Substitutions in an antibody Fv against a CbrC family protein

The target is a CbrC family protein from Pectobacteriaceae: MPNPFTASWSRSGNLLCHGNWIIHYQGRVFELPEKYREQHLGTLGIYSVIDPDDELYRDGLDEDDWILENVDWLADCFELHQVPIEECYFRFFYQAVNPQDWRCTSCAGCM

The starting Fv, numbered sequentially along each chain, is: VH: QVQLVQSGAEVKKPGASVKVSCKAFGYTFTTSAIHWVRQAPGQGLEWVGWILLLIAFKNYAQKFQGRVTMTRDTSISTAYMELSRLRSDDTAVYYCAREIRKRPDDQIWGQGTMVTVSS VL: DIQMTQSPSSVSASVGDRVTIACRASESINTELNWYQQRPGKAPQLLIYAASNLASGVPSRFSGSGSGTDFTLTINSLQPEDFATYYCQQHKSLLYTFGGGTKLEIK

Co-folded model of the target and the binder:
């Protein structure tokens, strides 16, 4: 089954730190809470540009740990956007975000 | 008033399966995780696995991978642990315990279920 | 899996004594360690969470300390009800593990 989520970042190049998440579920807009819209989501994908052994940047979580840390707020989003509250959809969400999550972290001053 | 009540003792033969239930009272069932912990007679505690009740997210100790299945039925506020291909060294008291990850001091344990596996 | 080593495996002590129980993790678990008390025939009960925080209703004679790999449970002025088995347990990994336990017996 293909991943029903798509995730991308709205900016590229030297404008990465001015971007925001663009996420769809089955082609429909999936809105993140305001607090997460313009920052990385803390997946392992942030380590595409940050040394995972650097203690100052040990914020990235693997799929299992990430789901546990984020299940409550993401379940609220899932309910709002009519995504089934089931483990596989939480994994689909992580898998969609993870390859893109480096984008905010690649720019100093991503605020 | 918050408590976990487990099913009664079981006696099984090697190679059989057992399914232990853990029914929750007095709180919203889906806001927590249920851990399963066993204790063989005279031995220490051994973690079997856990299930996050909201989404049925599961983790099993490697020793039990392939033999244990943890499920829940939210309509009756009950978690289950099924252990298959039983051996005599699976003889133990099996406990369920509730954990709320945002309130780590708020743990509740079931009374335990004795499972005896004898040839 | 993260291995948890408890010492001693048993200790004999008298009412009023101070007892220290050690727990060591095979790798850093930061402060993600719980302590449990189990009285004979009873389910375990949480004593200490996050290495040093007393669970609700636990007497102040219990204390926990440590971070990283080395942790300590201390019981000041033992009471008759404290004679039990004590377990440490890490929750840094999703694959939780317990220490082997320490039996605290009356001398």

All structures and binding effects here are computed predictions, not experimental measurements.

What does R to T at position 101 of VH do? Computed binding goes down, and the starting design remains the baseline. R101, in CDR-H3, only grazes target L68. The variant cannot be placed reliably on the target, so contacts do not explain the drop.

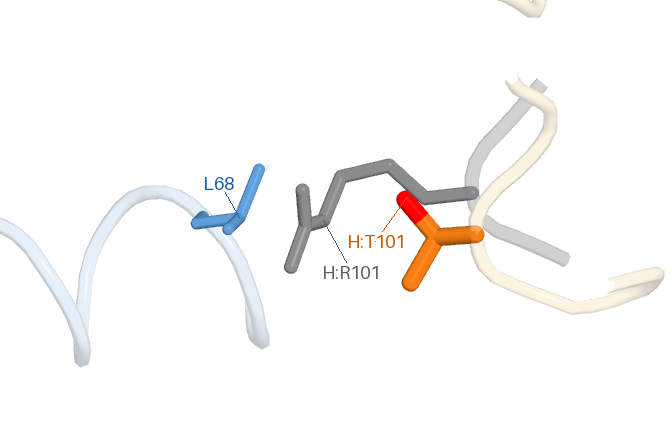
VH R to T at position 101 beside target L68, with the old side chain gray, the new one orange and target residues blue. Only one of the repeated predictions is pictured each time, with dashes for its possible hydrogen bonds; the text follows the consensus of the predictions, so the two can differ.

How does L to M at position 52 of VH fare? It ranks lower. This CDR-H2 leucine rests against V71 on a target helix. Flexible methionine may fit less snugly, but its placement is too uncertain to tell.

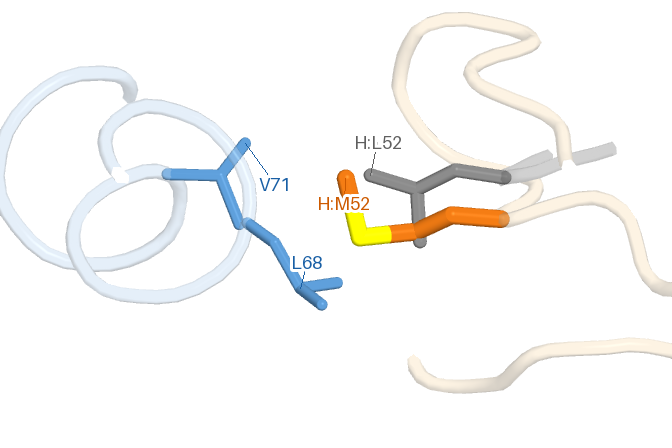
VH L to M at position 52, with target L68 and V71.

What about F to I at position 57 of VH? The calculation disfavors it. F57, also in CDR-H2, lies across target D64, L68, E87 and R91. Isoleucine's branching near the backbone may be awkward here, though no dependable complex shows this.

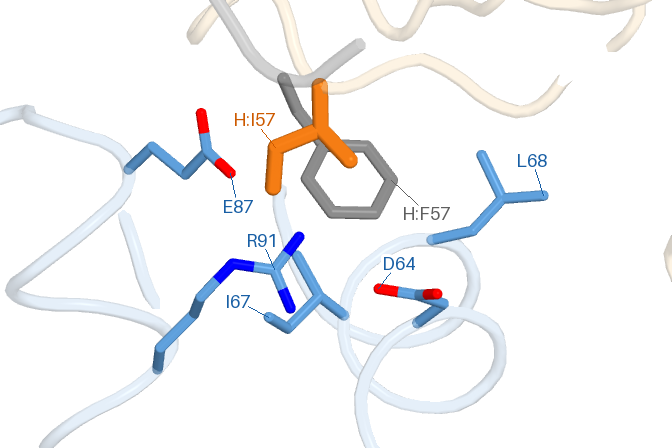
VH F to I at position 57, with target D64, L68, E87 and R91.

What follows from L to F at position 94 of VL? The variant is predicted to bind worse. This CDR-L3 leucine meets target D64 and L68. A rigid ring may not suit that space, but the variant's binding geometry is unresolved.

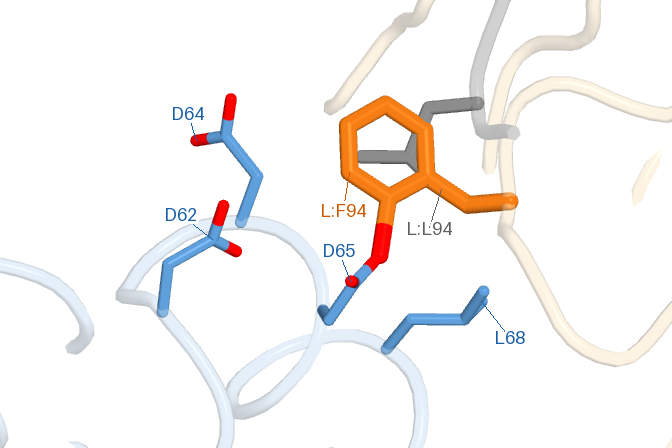
VL L to F at position 94, with target D64, D65 and L68.

How does T to R at position 30 of VH compare? It ranks higher and becomes the baseline. T30, in CDR-H1, has no lasting target contact, whereas arginine forms salt bridges with target D72 and D76 and a hydrogen bond to the D72 backbone. Reaching this acidic patch with a long, positive side chain apparently outweighs losing the bridge from VH K102 to D72.

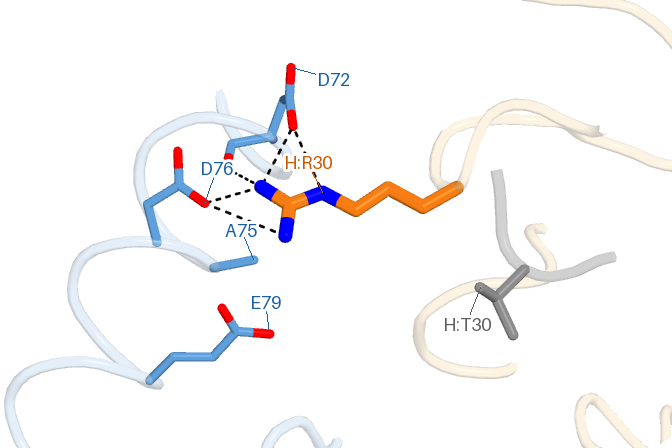
VH T to R at position 30, with target D72, D76 and E79.

And N to K at position 59 of VH? Computed binding goes up, so K59 joins R30 in the baseline. Asparagine does not consistently reach the target, while lysine makes a salt bridge to target D64. Its extra length and complementary charge probably account for the gain.

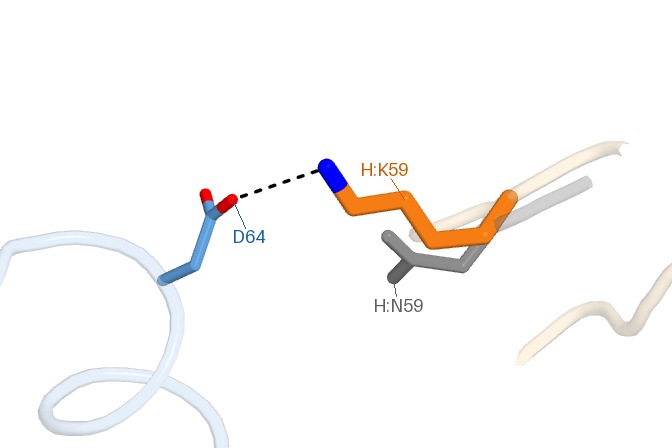
VH N to K at position 59, with target D64.

What happens with A to I at position 33 of VH? The calculation favors it, and it is carried forward. Alanine has no steady partner, and isoleucine just brushes target L68. Nearby, VH F57 gains target I67 and VL L94 gains target D65, while VH I55 loses target V71. The benefit may therefore come indirectly, from how the neighbors settle.

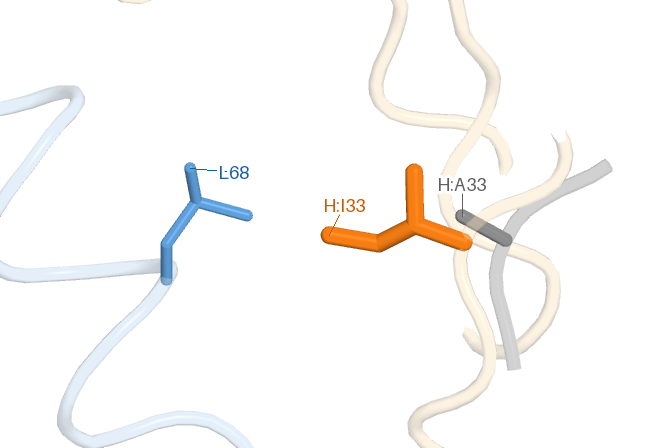
VH A to I at position 33, with target L68.

Where does I to H at position 55 of VH rank? Far below the baseline. I55 nestles among target I85, E86, E87 and F90, where a loop meets a helix. A polar ring plausibly suits this partly hydrophobic site poorly, although the variant yields no trustworthy pose.

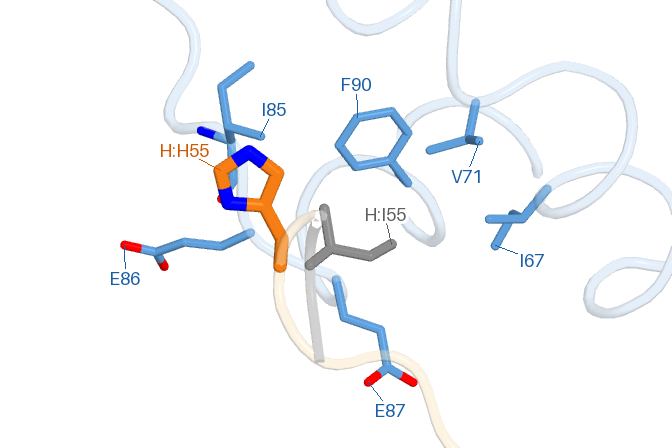
VH I to H at position 55, overlaid on the earlier design's pose, with target I85, E86, E87 and F90.

What is the effect of L to F at position 54 of VH? It is predicted to bind worse. Leucine touches target I85; phenylalanine keeps that contact and adds target V71 and A75, but VH I55 loses target E86. The larger ring may gain its contacts by disturbing the loop's fit.

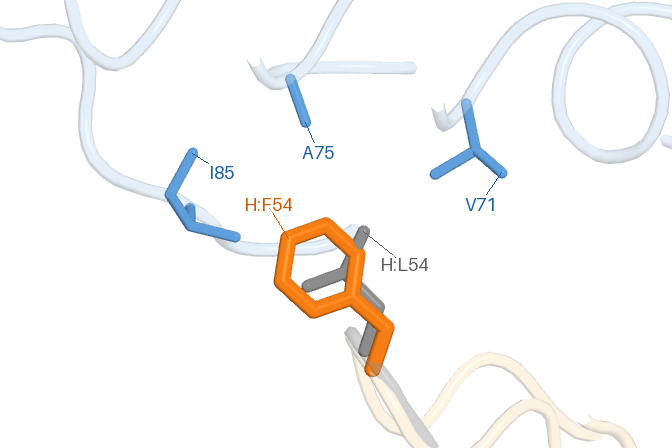
VH L to F at position 54, with target V71, A75 and I85.

How does the calculation treat F to R at position 57 of VH? It strongly disfavors the substitution. Arginine forms salt bridges with target D64 and E87, but gives up the ring's contacts with target I67 and L68 and comes close to target R91. Repulsion from R91, and the cost of partly burying a charge, may outweigh the bridges.

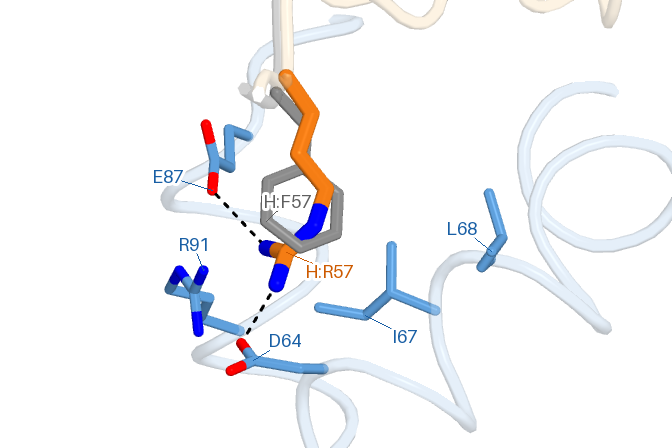
VH F to R at position 57, with target D64, I67, L68, E87 and R91.

What comes of I to L at position 33 of VH? Computed binding is essentially unchanged, and the baseline keeps I33. Both isomers only skim target L68, suggesting that their branching matters little here.

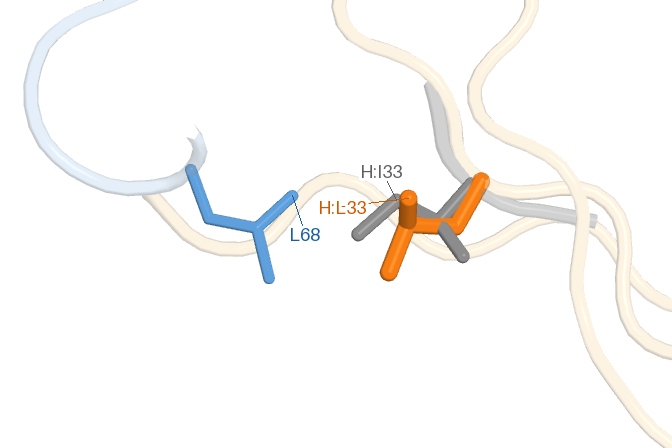
VH I to L at position 33, with target L68.

How does I to N at position 55 of VH turn out? It ranks lower. Asparagine retains the contacts with target I85, E86, E87 and F90, and its backbone hydrogen-bonds to that of E87. Elsewhere, VH L54 gains target V71 and A75, and VL L94 loses target D65. An amide is probably a poorer partner than isoleucine for the nonpolar I85 and F90.

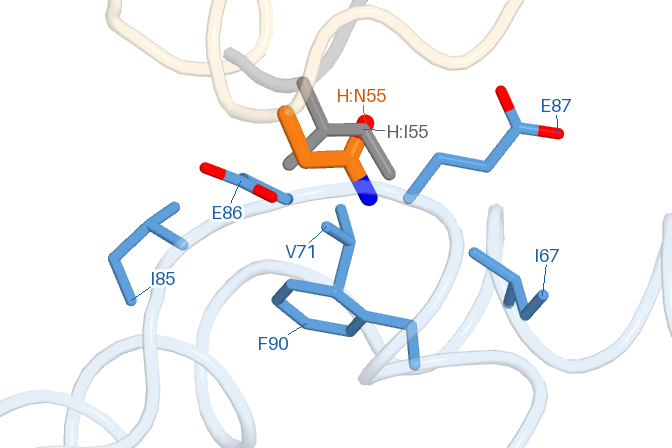
VH I to N at position 55, with target I85, E86, E87 and F90.

What does a round with W to I at position 50 of VH give? Computed binding falls. Tryptophan lies against target L68, which the smaller isoleucine hardly reaches. VH I33 and L52 close in on L68, but VH F57 loses target I67 and VL L94 loses target D65. The neighbors seem unable to replace the broad ring.

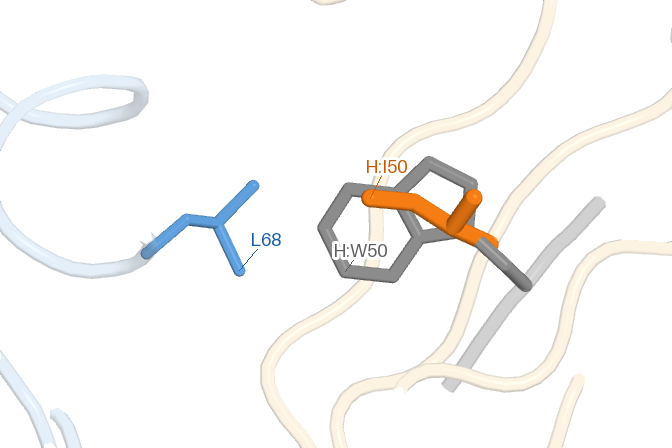
VH W to I at position 50, with target L68.

What about K to N at position 59 of VH? This return to the starting residue is disfavored, so K59 stays. Both the packing and the salt bridge with target D64 disappear, supporting the inference that this charge pair contributes.

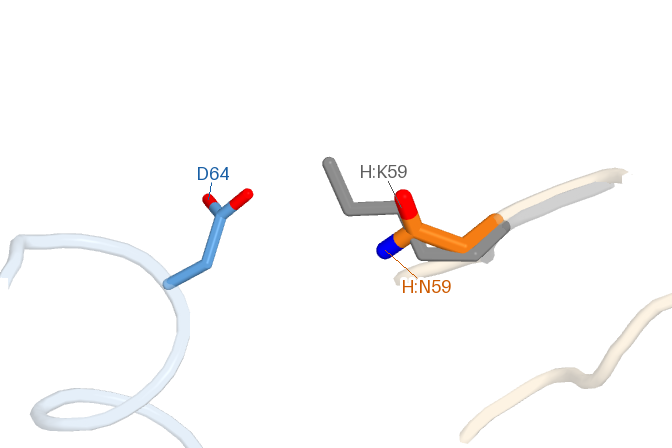
VH K to N at position 59, with target D64.

How does L to H at position 94 of VL compare? It is predicted to bind worse. Leucine spans target D64, D65 and L68, while histidine keeps only L68. Since phenylalanine also ranks lower, leucine's shape seems to suit this helix surface better than either ring.

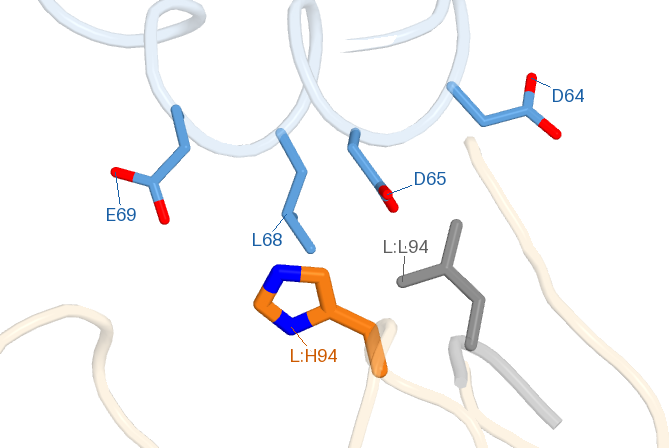
VL L to H at position 94, with target D64, D65 and L68.

What results from L to W at position 54 of VH? Computed binding drops sharply. The side chain leaves target I85 for V71, D72 and A75. VH R30 loses its salt bridges to target D72 and E79, although VH R101 gains one to D72. As with phenylalanine, extra bulk appears to disrupt neighboring contacts, here at the acidic patch.

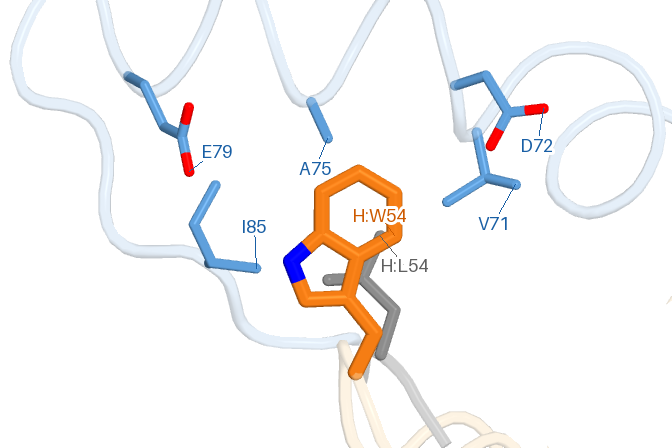
VH L to W at position 54, with target V71, D72, A75, E79 and I85.

Where does F to N at position 57 of VH land? About level with the baseline, which keeps F57. Of the ring's partners, asparagine holds only target E87, but VH I33 and L52 pick up target L68, perhaps compensating. A ring is thus not essential, and the isoleucine and arginine results may reflect their own shape or charge.

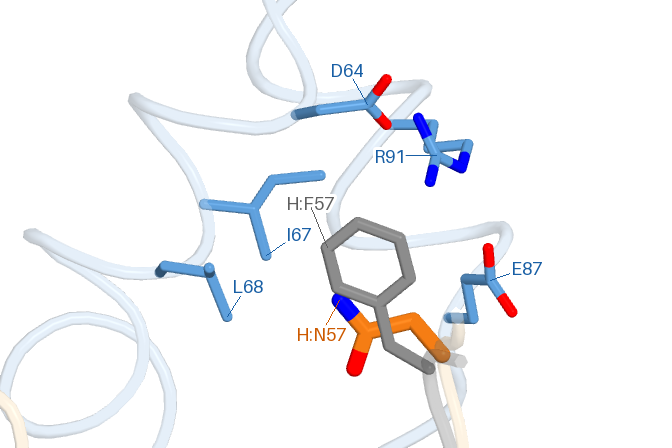
VH F to N at position 57, with target D64, I67, L68 and E87.

What does W to R at position 50 of VH do? The variant ranks lower. Arginine still contacts target L68, but VH R101 no longer does. A slender, charged side chain probably covers this leucine less well than tryptophan's flat face.

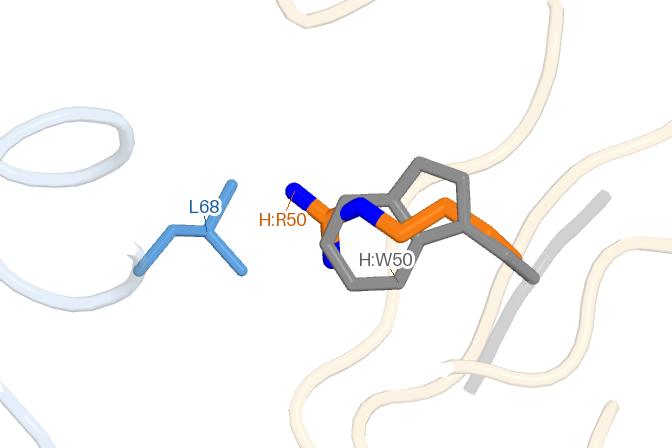
VH W to R at position 50, with target L68.

The best design overall carries T to R at position 30, A to I at position 33 and N to K at position 59, all in VH. It is predicted to bind far better than the start, through a confidently modelled interface. Its sequence is: VH: QVQLVQSGAEVKKPGASVKVSCKAFGYTFRTSIIHWVRQAPGQGLEWVGWILLLIAFKKYAQKFQGRVTMTRDTSISTAYMELSRLRSDDTAVYYCAREIRKRPDDQIWGQGTMVTVSS VL: DIQMTQSPSSVSASVGDRVTIACRASESINTELNWYQQRPGKAPQLLIYAASNLASGVPSRFSGSGSGTDFTLTINSLQPEDFATYYCQQHKSLLYTFGGGTKLEIK

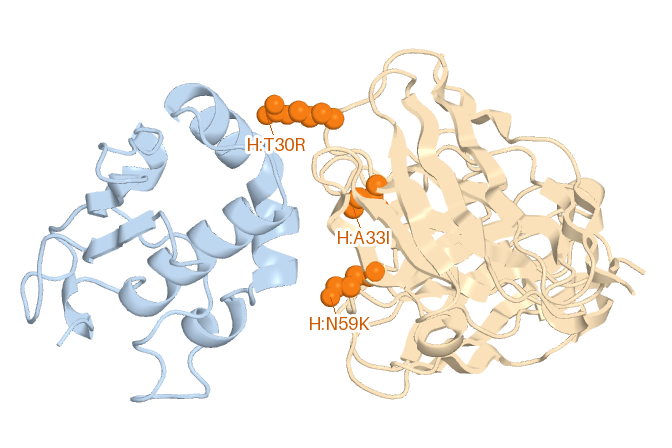
The final complex, with the target pale blue, the binder pale orange and side chains that differ from the start as orange spheres.

Against this target, the predictions favor a hydrophobic center flanked by positive charges. On the flanks, VH R30 pairs with target D72, D76 and E79, and VH K59 with target D64. In the center, target L68 is best covered by a broad aromatic at VH 50, leucine at VL 94 and arginine at VH 101, with isoleucine or leucine at VH 33. Aliphatic side chains suit the rest: VH L52 on target V71, VH L54 on target I85, and VH I55 against target I85, E86, E87 and F90. VH 57 accepts phenylalanine or asparagine.

The predictions disfavor rings at VH 54 and VL 94, polar residues at VH 55, methionine at VH 52, threonine at VH 101, and isoleucine or arginine at VH 50 or 57. Added contacts and salt bridges do not by themselves raise computed binding, particularly when they displace a neighbor's contacts or bring positive charge near target R91.